A surface that mixes charged side chains, small hydrophobic patches and exposed loop backbone poses a hard chemical problem: a binder must cover the greasy parts while compensating every polar group it removes from water. The site considered here, on a YCII-related domain-containing protein from Microbacteriaceae, was such a surface.

The target sequence: MKYMLLIYSNEEGWKNLTEADEDALNRAHQKLLAELNASGEMILSNELSTTDAKVVRRGEDRLLVVDGPFTEAKEFVGGFYIVDVESIERAVDIAGSLEETAFAEVEIRALMH

The starting design, a 71-residue helical minibinder: MEPVERLLELAEKYPEEFAAKFARLAIERAERENPSPEERRIIARQIAKMYLRASENPEARRVVEEILAEL

Structure prediction before any mutation:
């Protein structure tokens, strides 16, 4: 069963991270990626840019392209994993082990296909 | 001593390490929800994995591995 783990970013949660904290966080993600590859559960992971997003929608007579992220809320998706696991419980276990759960939210969404 | 309390004690021993910093924050956040004993063991397992993945301190890593093996 395939799930997307959506790692949310927000100004409040991230403001206290030093450059060293961010480097350590990146290394922790690299280790998790290696673990999931070794178990065969890894499909895809990446970080998402926070500064170059575009939102596209159709107006009455033309396509509208505006700067993102989509929501006016201060939270946006900063990264993701797509995993292939035996159960939702395994997806929750992986998500719960992410360092970001100490200060942010991780959303789990099943892939429909 | 309960596994989550052992993790917190360990993290307080090495307060400057990233792994310890985030393990403490995660424990504090989880404890605010008043977890059951069963939930606390699940939380401890998750946070032990978080800690072990991020820690570069050999002594801390050894202690976390011992805790995780009991979970």
């Amino acid at each position: 069963m395939k799930y997307m783990l959506l790692i949310y970013s927000n100004e409040e949660g991230w403001k206290n991270l030093t450059e060293a904290d961010e480097d350590a966080l990146n290394r922790a993600h690299q280790k998790l990626l290696a673990e999931l590859n070794a178990s065969g559960e890894m499909i895809l992971s990446n970080e998402l840019s926070t500064t170059d997003a575009k939102v596209v929608r159709r107006g009455e007579d033309r396509l509208l392209v505006v700067d993102g992220p989509f929501t006016e809320a201060k939270e946006f998706v900063g990264g993701f994993y797509i995993v292939d696991v035996e159960s939702i419980e395994r997806a929750v276990d992986i998500a719960g082990s992410l360092e970001e759960t100490a200060f942010a939210e991780v959303e789990i969404r099943a892939l429909m296909h | 001593m309960e596994p989550v309390e052992r993790l917190l004690e360990l993290a307080e021993k090495y307060p400057e390490e990233f792994a310890a910093k985030f393990a403490r924050l995660a424990i504090e956040r989880a404890e605010r929800e008043n977890p059951s004993p069963e939930e606390r063991r699940i939380i401890a397992r998750q946070i032990a994995k978080m800690y072990l993945r991020a820690s570069e301190n050999p002594e801390a890593r050894r202690v976390v591995e011992e805790i995780l093996a009991e979970l």

All structures and outcomes below were predicted by a model, and none was measured. Each candidate was made by swapping binder residues in the best design so far, the incumbent, and was compared with it.

The first candidate carried Met50→Phe in helix 3, where methionine lay against target Ser97 and Glu99. Upon this swap, the complex was predicted to form less readily. Phenylalanine kept both neighbours, so its rigid ring may simply have fitted them less well than a flexible chain.

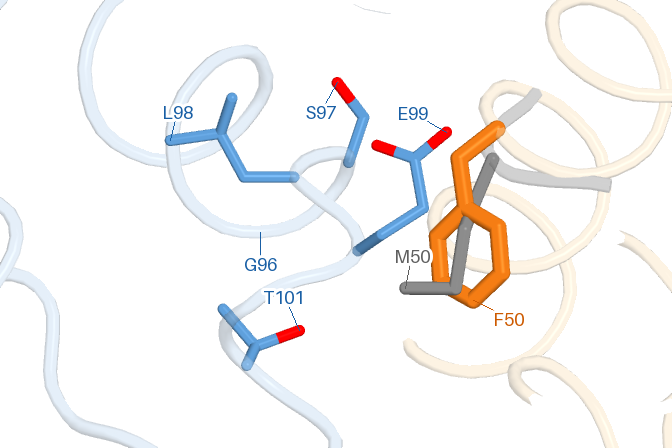
Met50→Phe near target Ser97 and Glu99, with the old side chain gray, the new one orange and target residues blue. Each close-up shows one of several predicted models, with close polar atoms joined by dashes; the text goes by what most predictions agree on, which may be fewer bonds.

Arg29→Gln replaced a helix 2 arginine that hydrogen-bonded to the backbone of target Thr101 and Ala104, rested on Ala102 and formed a salt bridge with Glu105. With glutamine included, the binder was expected to fall far short of the incumbent. No reliable bound arrangement emerged. Shorter and neutral, glutamine probably could not reproduce that network.

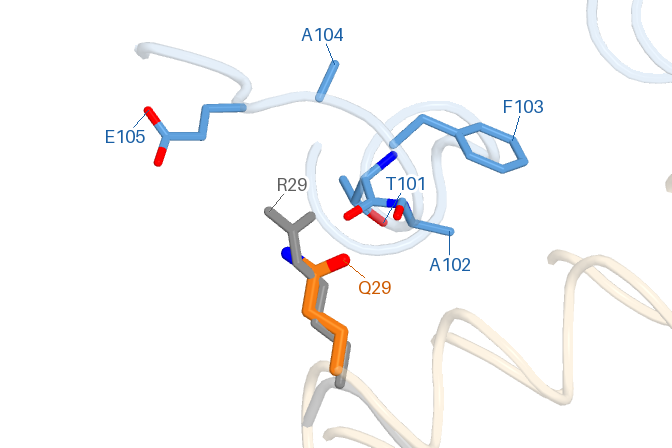
Arg29→Gln beside target residues Thr101 to Glu105.

Leu25→Val altered a helix 2 residue that only grazed target Ala102. This binder was predicted to be looser than the incumbent. Valine settled against Ala102, and binder Phe22 and Arg53 gained contacts with target Glu99, so the contacts did not explain the loss. Valine's lower helix propensity may have contributed.

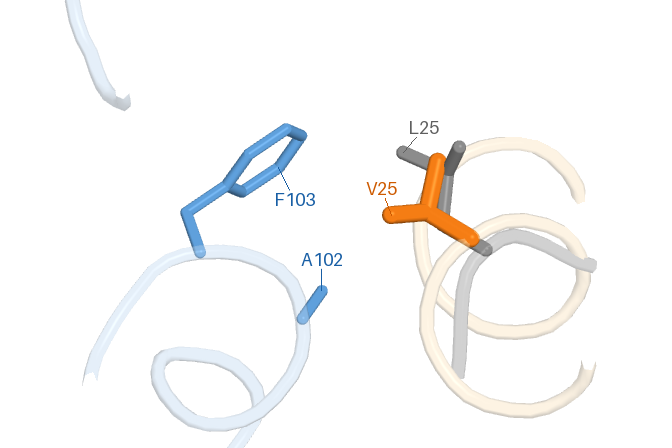
Leu25→Val near target Ala102 and Phe103.

Arg29→Asn returned to the arginine that linked the target's loop backbone and Glu105. With asparagine in place, the modelled target was engaged far worse. The new side chain made only a hydrogen bond to the backbone of target Ala102, apparently a poor substitute for arginine's reach and charge.

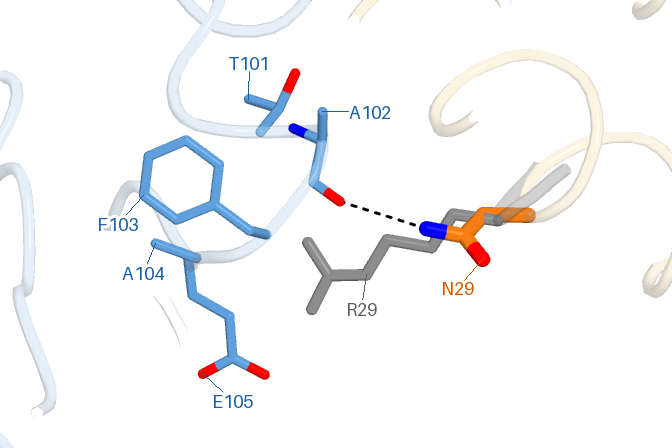
Arg29→Asn beside target residues Thr101 to Glu105.

The next candidate combined Arg29→Asn at that loop with Lys21→Tyr, replacing a helix 2 lysine paired with target Asp21. Compared with the incumbent, it showed a large loss of predicted affinity and could not be placed with confidence. Asparagine had been very costly alone, so the tyrosine's effect remained unknown.

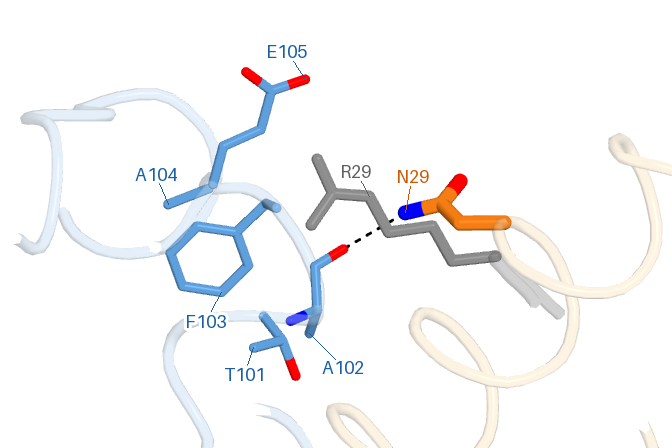
Arg29→Asn in the double swap, with target Thr101 to Glu105.

Lys21→Asp reversed the charge facing target Asp21, while Ala54→Val enlarged a helix 3 residue that brushed target Ala28 and Glu99. Upon these swaps, the complex was predicted to form far less readily, and its geometry was uncertain. Repulsion between aspartates and crowding by valine were both plausible, but neither swap was tested alone.

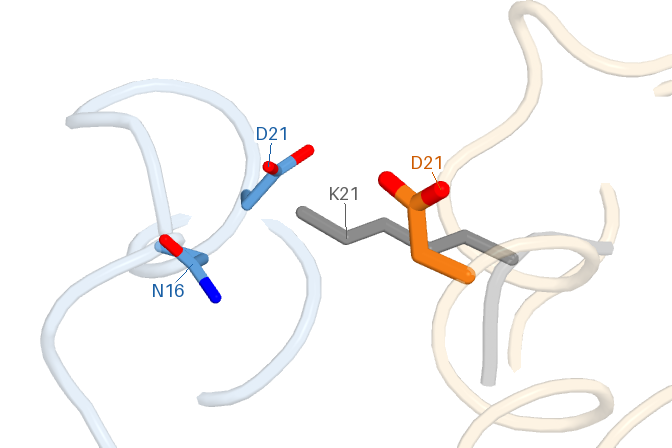
Binder Lys21→Asp near target Asn16 and Asp21.

Gln46→His changed a helix 3 residue resting on target Gly96, and came with Leu71→Val at the binder's C-terminus, which had no lasting target contact. With both included, the binder was expected to outbind the incumbent. Histidine kept Gly96 and both touched and hydrogen-bonded to target Asp93. Binder Lys21 and Phe22 also gained packing against target Asp21, and binder Lys49 against target Ser97. A flat ring able to donate a hydrogen bond seemed the likelier cause, although the swaps were never separated. Both were carried forward.

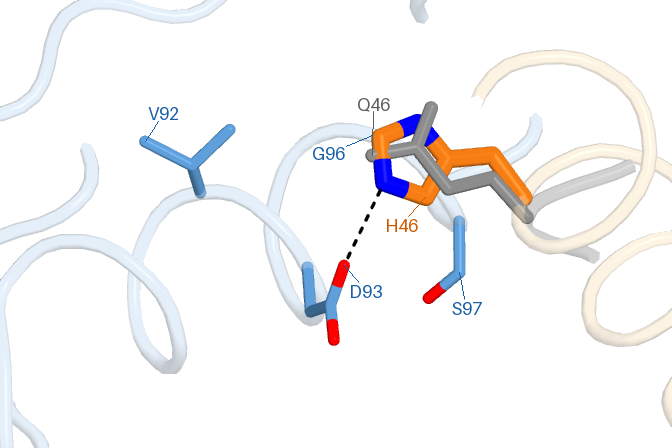
Gln46→His near target Asp93, Gly96 and Ser97.

Met50→Gln put an amide where methionine lay across target Ser97 and Glu99. With it in place, predicted engagement was far worse than for the new incumbent. Glutamine hydrogen-bonded to the backbone of target Gly96, Ser97 and Leu98 but left Glu99, and several contacts of binder helix 2 shifted. The new bonds probably did not repay the cost of stripping water from an amide.

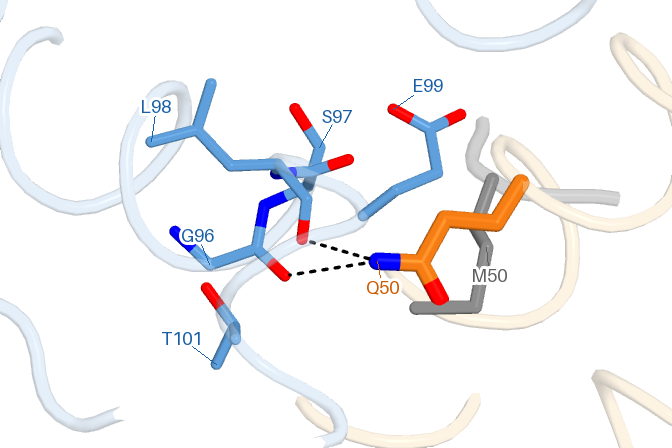
Met50→Gln beside target Gly96, Ser97, Leu98 and Glu99.

Arg29→Tyr and Arg45→Leu replaced two arginines, the first bound to the target's loop and Glu105, the second, in helix 3, paired with target Asp93. Relative to the incumbent, computed affinity dropped steeply, and no trustworthy binding mode was found. Losing both salt bridges was a likely cause, though each swap's share was unknown.

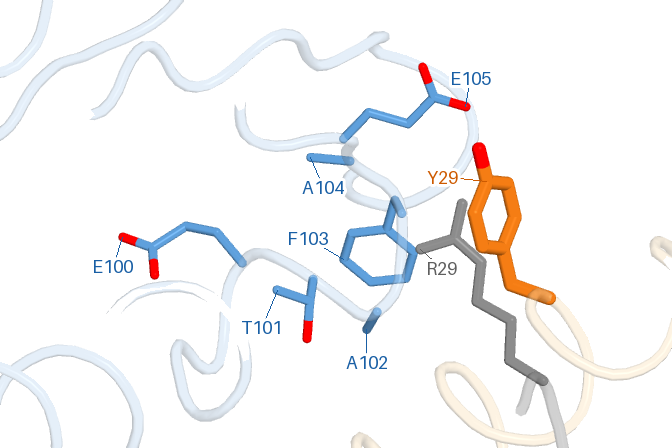
Arg29→Tyr beside target residues Glu100 to Glu105.

Phe22→Met exchanged a helix 2 ring that, in the incumbent, leaned on target Leu17 and Asp21. Upon this swap, the complex was predicted to form more readily. Methionine lay against target Phe103 instead, suggesting that a pliable nonpolar chain suited this aromatic patch. The candidate became the incumbent.

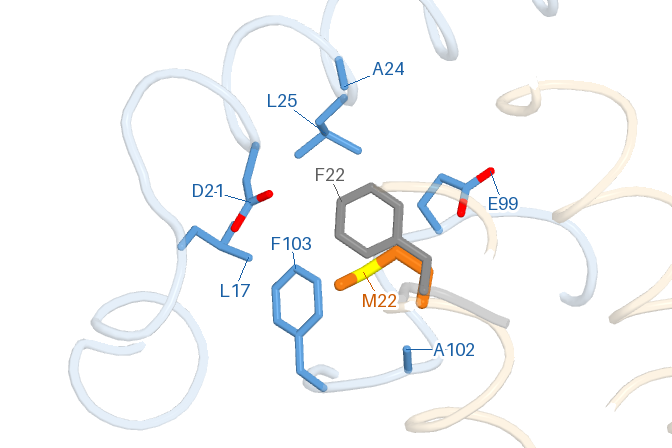
Phe22→Met among target Leu17, Asp21 and Phe103.

Met22→Arg and Met50→Tyr replaced the methionines touching target Phe103 and target Ser97 and Glu99, respectively. With this pair included, the binder was expected to trail the incumbent by a wide margin. Its position on the target could not be settled. Charge at one packing site or bulk at the other could have been responsible.

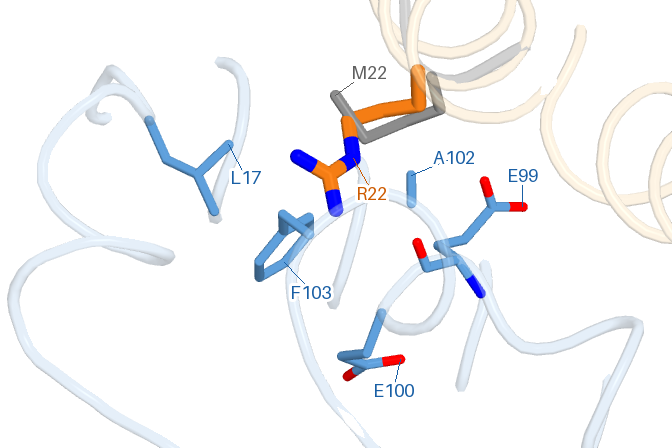
Met22→Arg laid onto the earlier design's pose, near target Leu17, Glu99 and Phe103.

Leu25→Phe, at the edge of target Ala102, was joined by Met50→Phe, over target Ser97 and Glu99. With both rings in place, the modelled target was engaged worse. Each ring kept its predecessor's contacts, while binder Met22 reached target Leu17 and binder Arg53 paired with target Glu99. These gains did not explain the result, which echoed that of Met50→Phe alone.

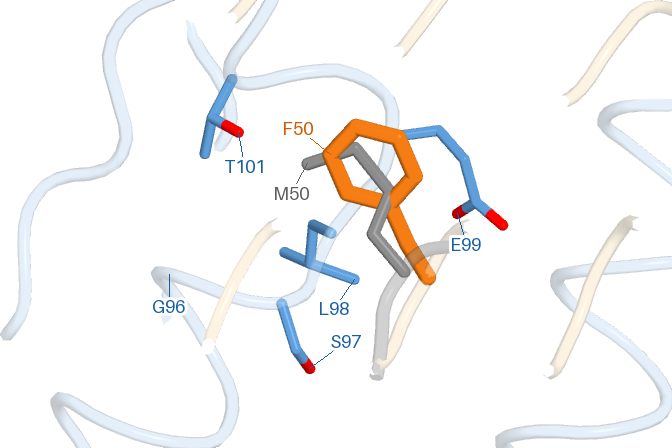
Met50→Phe in the double swap, near target Ser97 and Glu99.

Leu25→Phe was then made by itself, at the leucine that skimmed target Ala102. Compared with the incumbent, this binder showed a loss of predicted affinity. The contact stayed marginal and offered no explanation. Since valine had also lost ground, leucine may have best suited the binder's own helical packing.

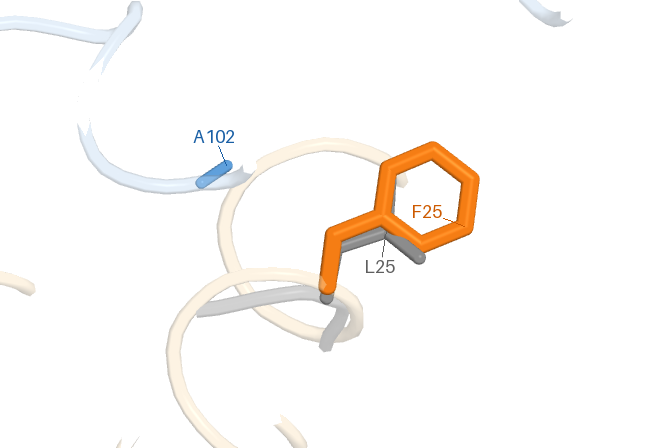
Leu25→Phe beside target Ala102.

Ala54→Gly removed a methyl group in faint contact with target Ala28 and Glu99. Upon this swap, the complex was predicted to form about as readily. Glycine remained just as peripheral, binder Leu25 settled onto target Ala102, and binder Arg53 shifted its packing from target Lys31 to Glu35. The methyl apparently contributed little, and the incumbent was kept.

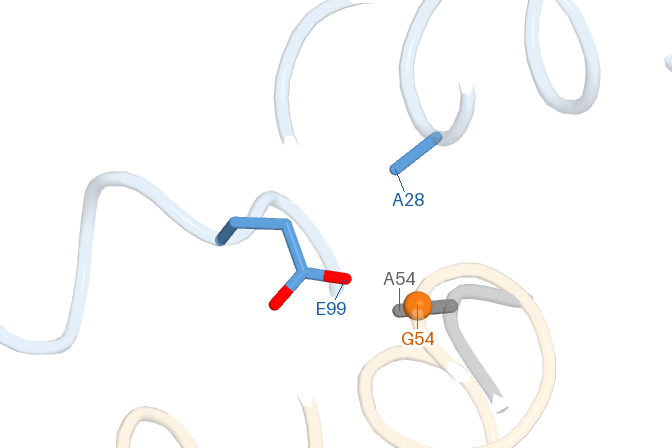
Ala54→Gly near target Ala28 and Glu99.

Met22→Arg, at the contact with target Phe103, came with Glu56→Asp, which shortened a binder loop residue paired with target Arg27. With both included, the binder was expected to underperform the incumbent greatly. Aspartate preserved the salt bridge. Arginine kept Phe103 and hydrogen-bonded to the backbone of target Gly13, but binder Phe18 lost target Glu99. Arginine seemed the likelier cause, although this pair could not establish that.

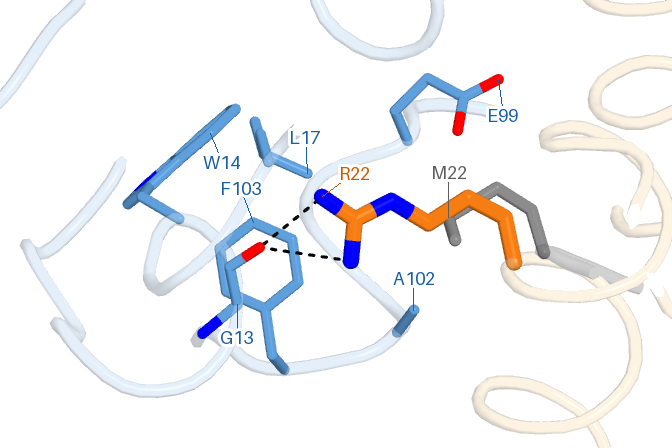
Met22→Arg near target Gly13, Glu99 and Phe103.

Met22→Arg alone replaced the same methionine against target Phe103. With it in place, predicted engagement was again far worse, so this swap sufficed for a large loss. Arginine lay along target Glu99, Ala102 and Phe103, and binder Phe18 again lost Glu99. Partly burying a charge without a salt bridge probably cost more than the packing returned.

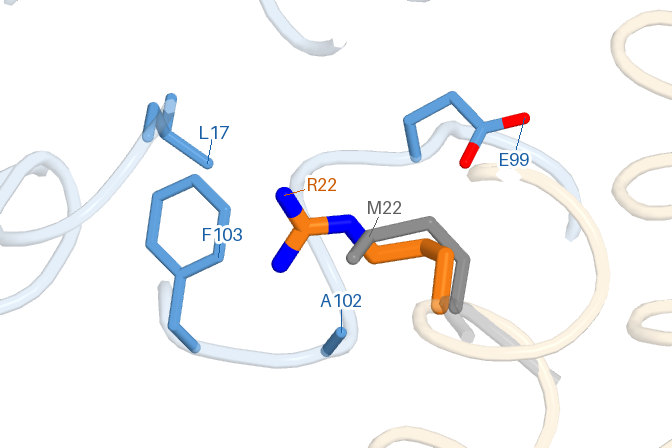
Met22→Arg among target Leu17, Glu99, Ala102 and Phe103.

Arg53→Glu reversed the charge of a helix 3 residue that lay along target Ala28, Lys31 and Leu32, paired with Glu35, and hydrogen-bonded to Ser97 and, through its own backbone, to Lys31. Against the incumbent, the binder showed a large loss of computed affinity. Glutamate still touched target Lys31 and Leu32 and bonded to the latter's backbone, but it lost Ser97 and sat close to Glu35. Trading attraction for repulsion likely did much of the damage.

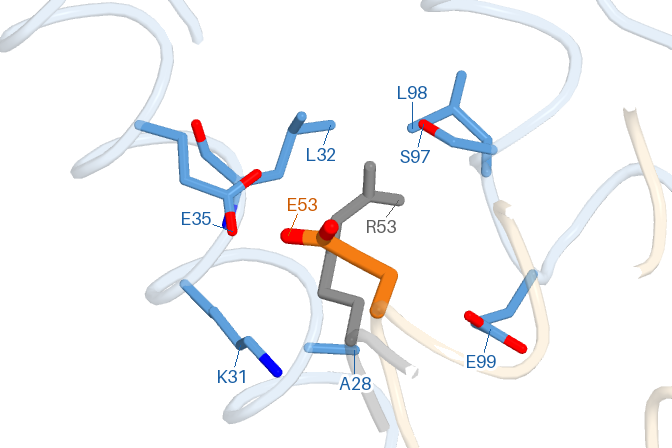
Arg53→Glu among target Lys31, Leu32, Glu35 and Ser97.

The best design overall carried Phe22→Met, Gln46→His and Leu71→Val. It was predicted to bind far better than the starting design, with a confidently modelled interface.

Its sequence: MEPVERLLELAEKYPEEFAAKMARLAIERAERENPSPEERRIIARHIAKMYLRASENPEARRVVEEILAEV

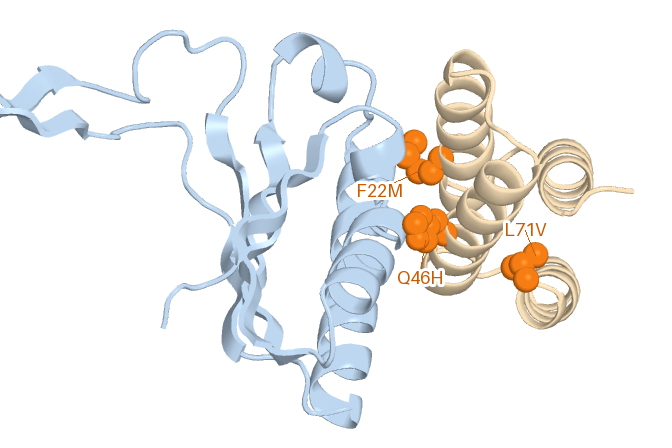
The final complex, with the target pale blue, the binder pale orange and the side chains that differ from the start as orange spheres.

The predictions favored a binder anchored by arginines at positions 29 and 53, each joining a salt bridge, to target Glu105 and Glu35 respectively, with hydrogen bonds to target backbone. They favored flexible, nonpolar methionines at 22, against target Phe103, and at 50, over target Ser97 and Glu99. Histidine at 46, facing target Asp93, was favored too, though only tested alongside Val71. Binder Phe18 and Ala26 supplied further packing, and binder Lys21, Arg45, Lys49 and Glu56 supplied salt bridges, but their individual worth was not isolated.

The predictions disfavored shorter neutral residues at binder position 29, an acid at 53, arginine at 22, a ring or an amide at 50, and valine or phenylalanine in place of Leu25, while position 54 tolerated glycine. Added contacts alone were a poor guide, since several candidates gained them and were still predicted to bind more weakly.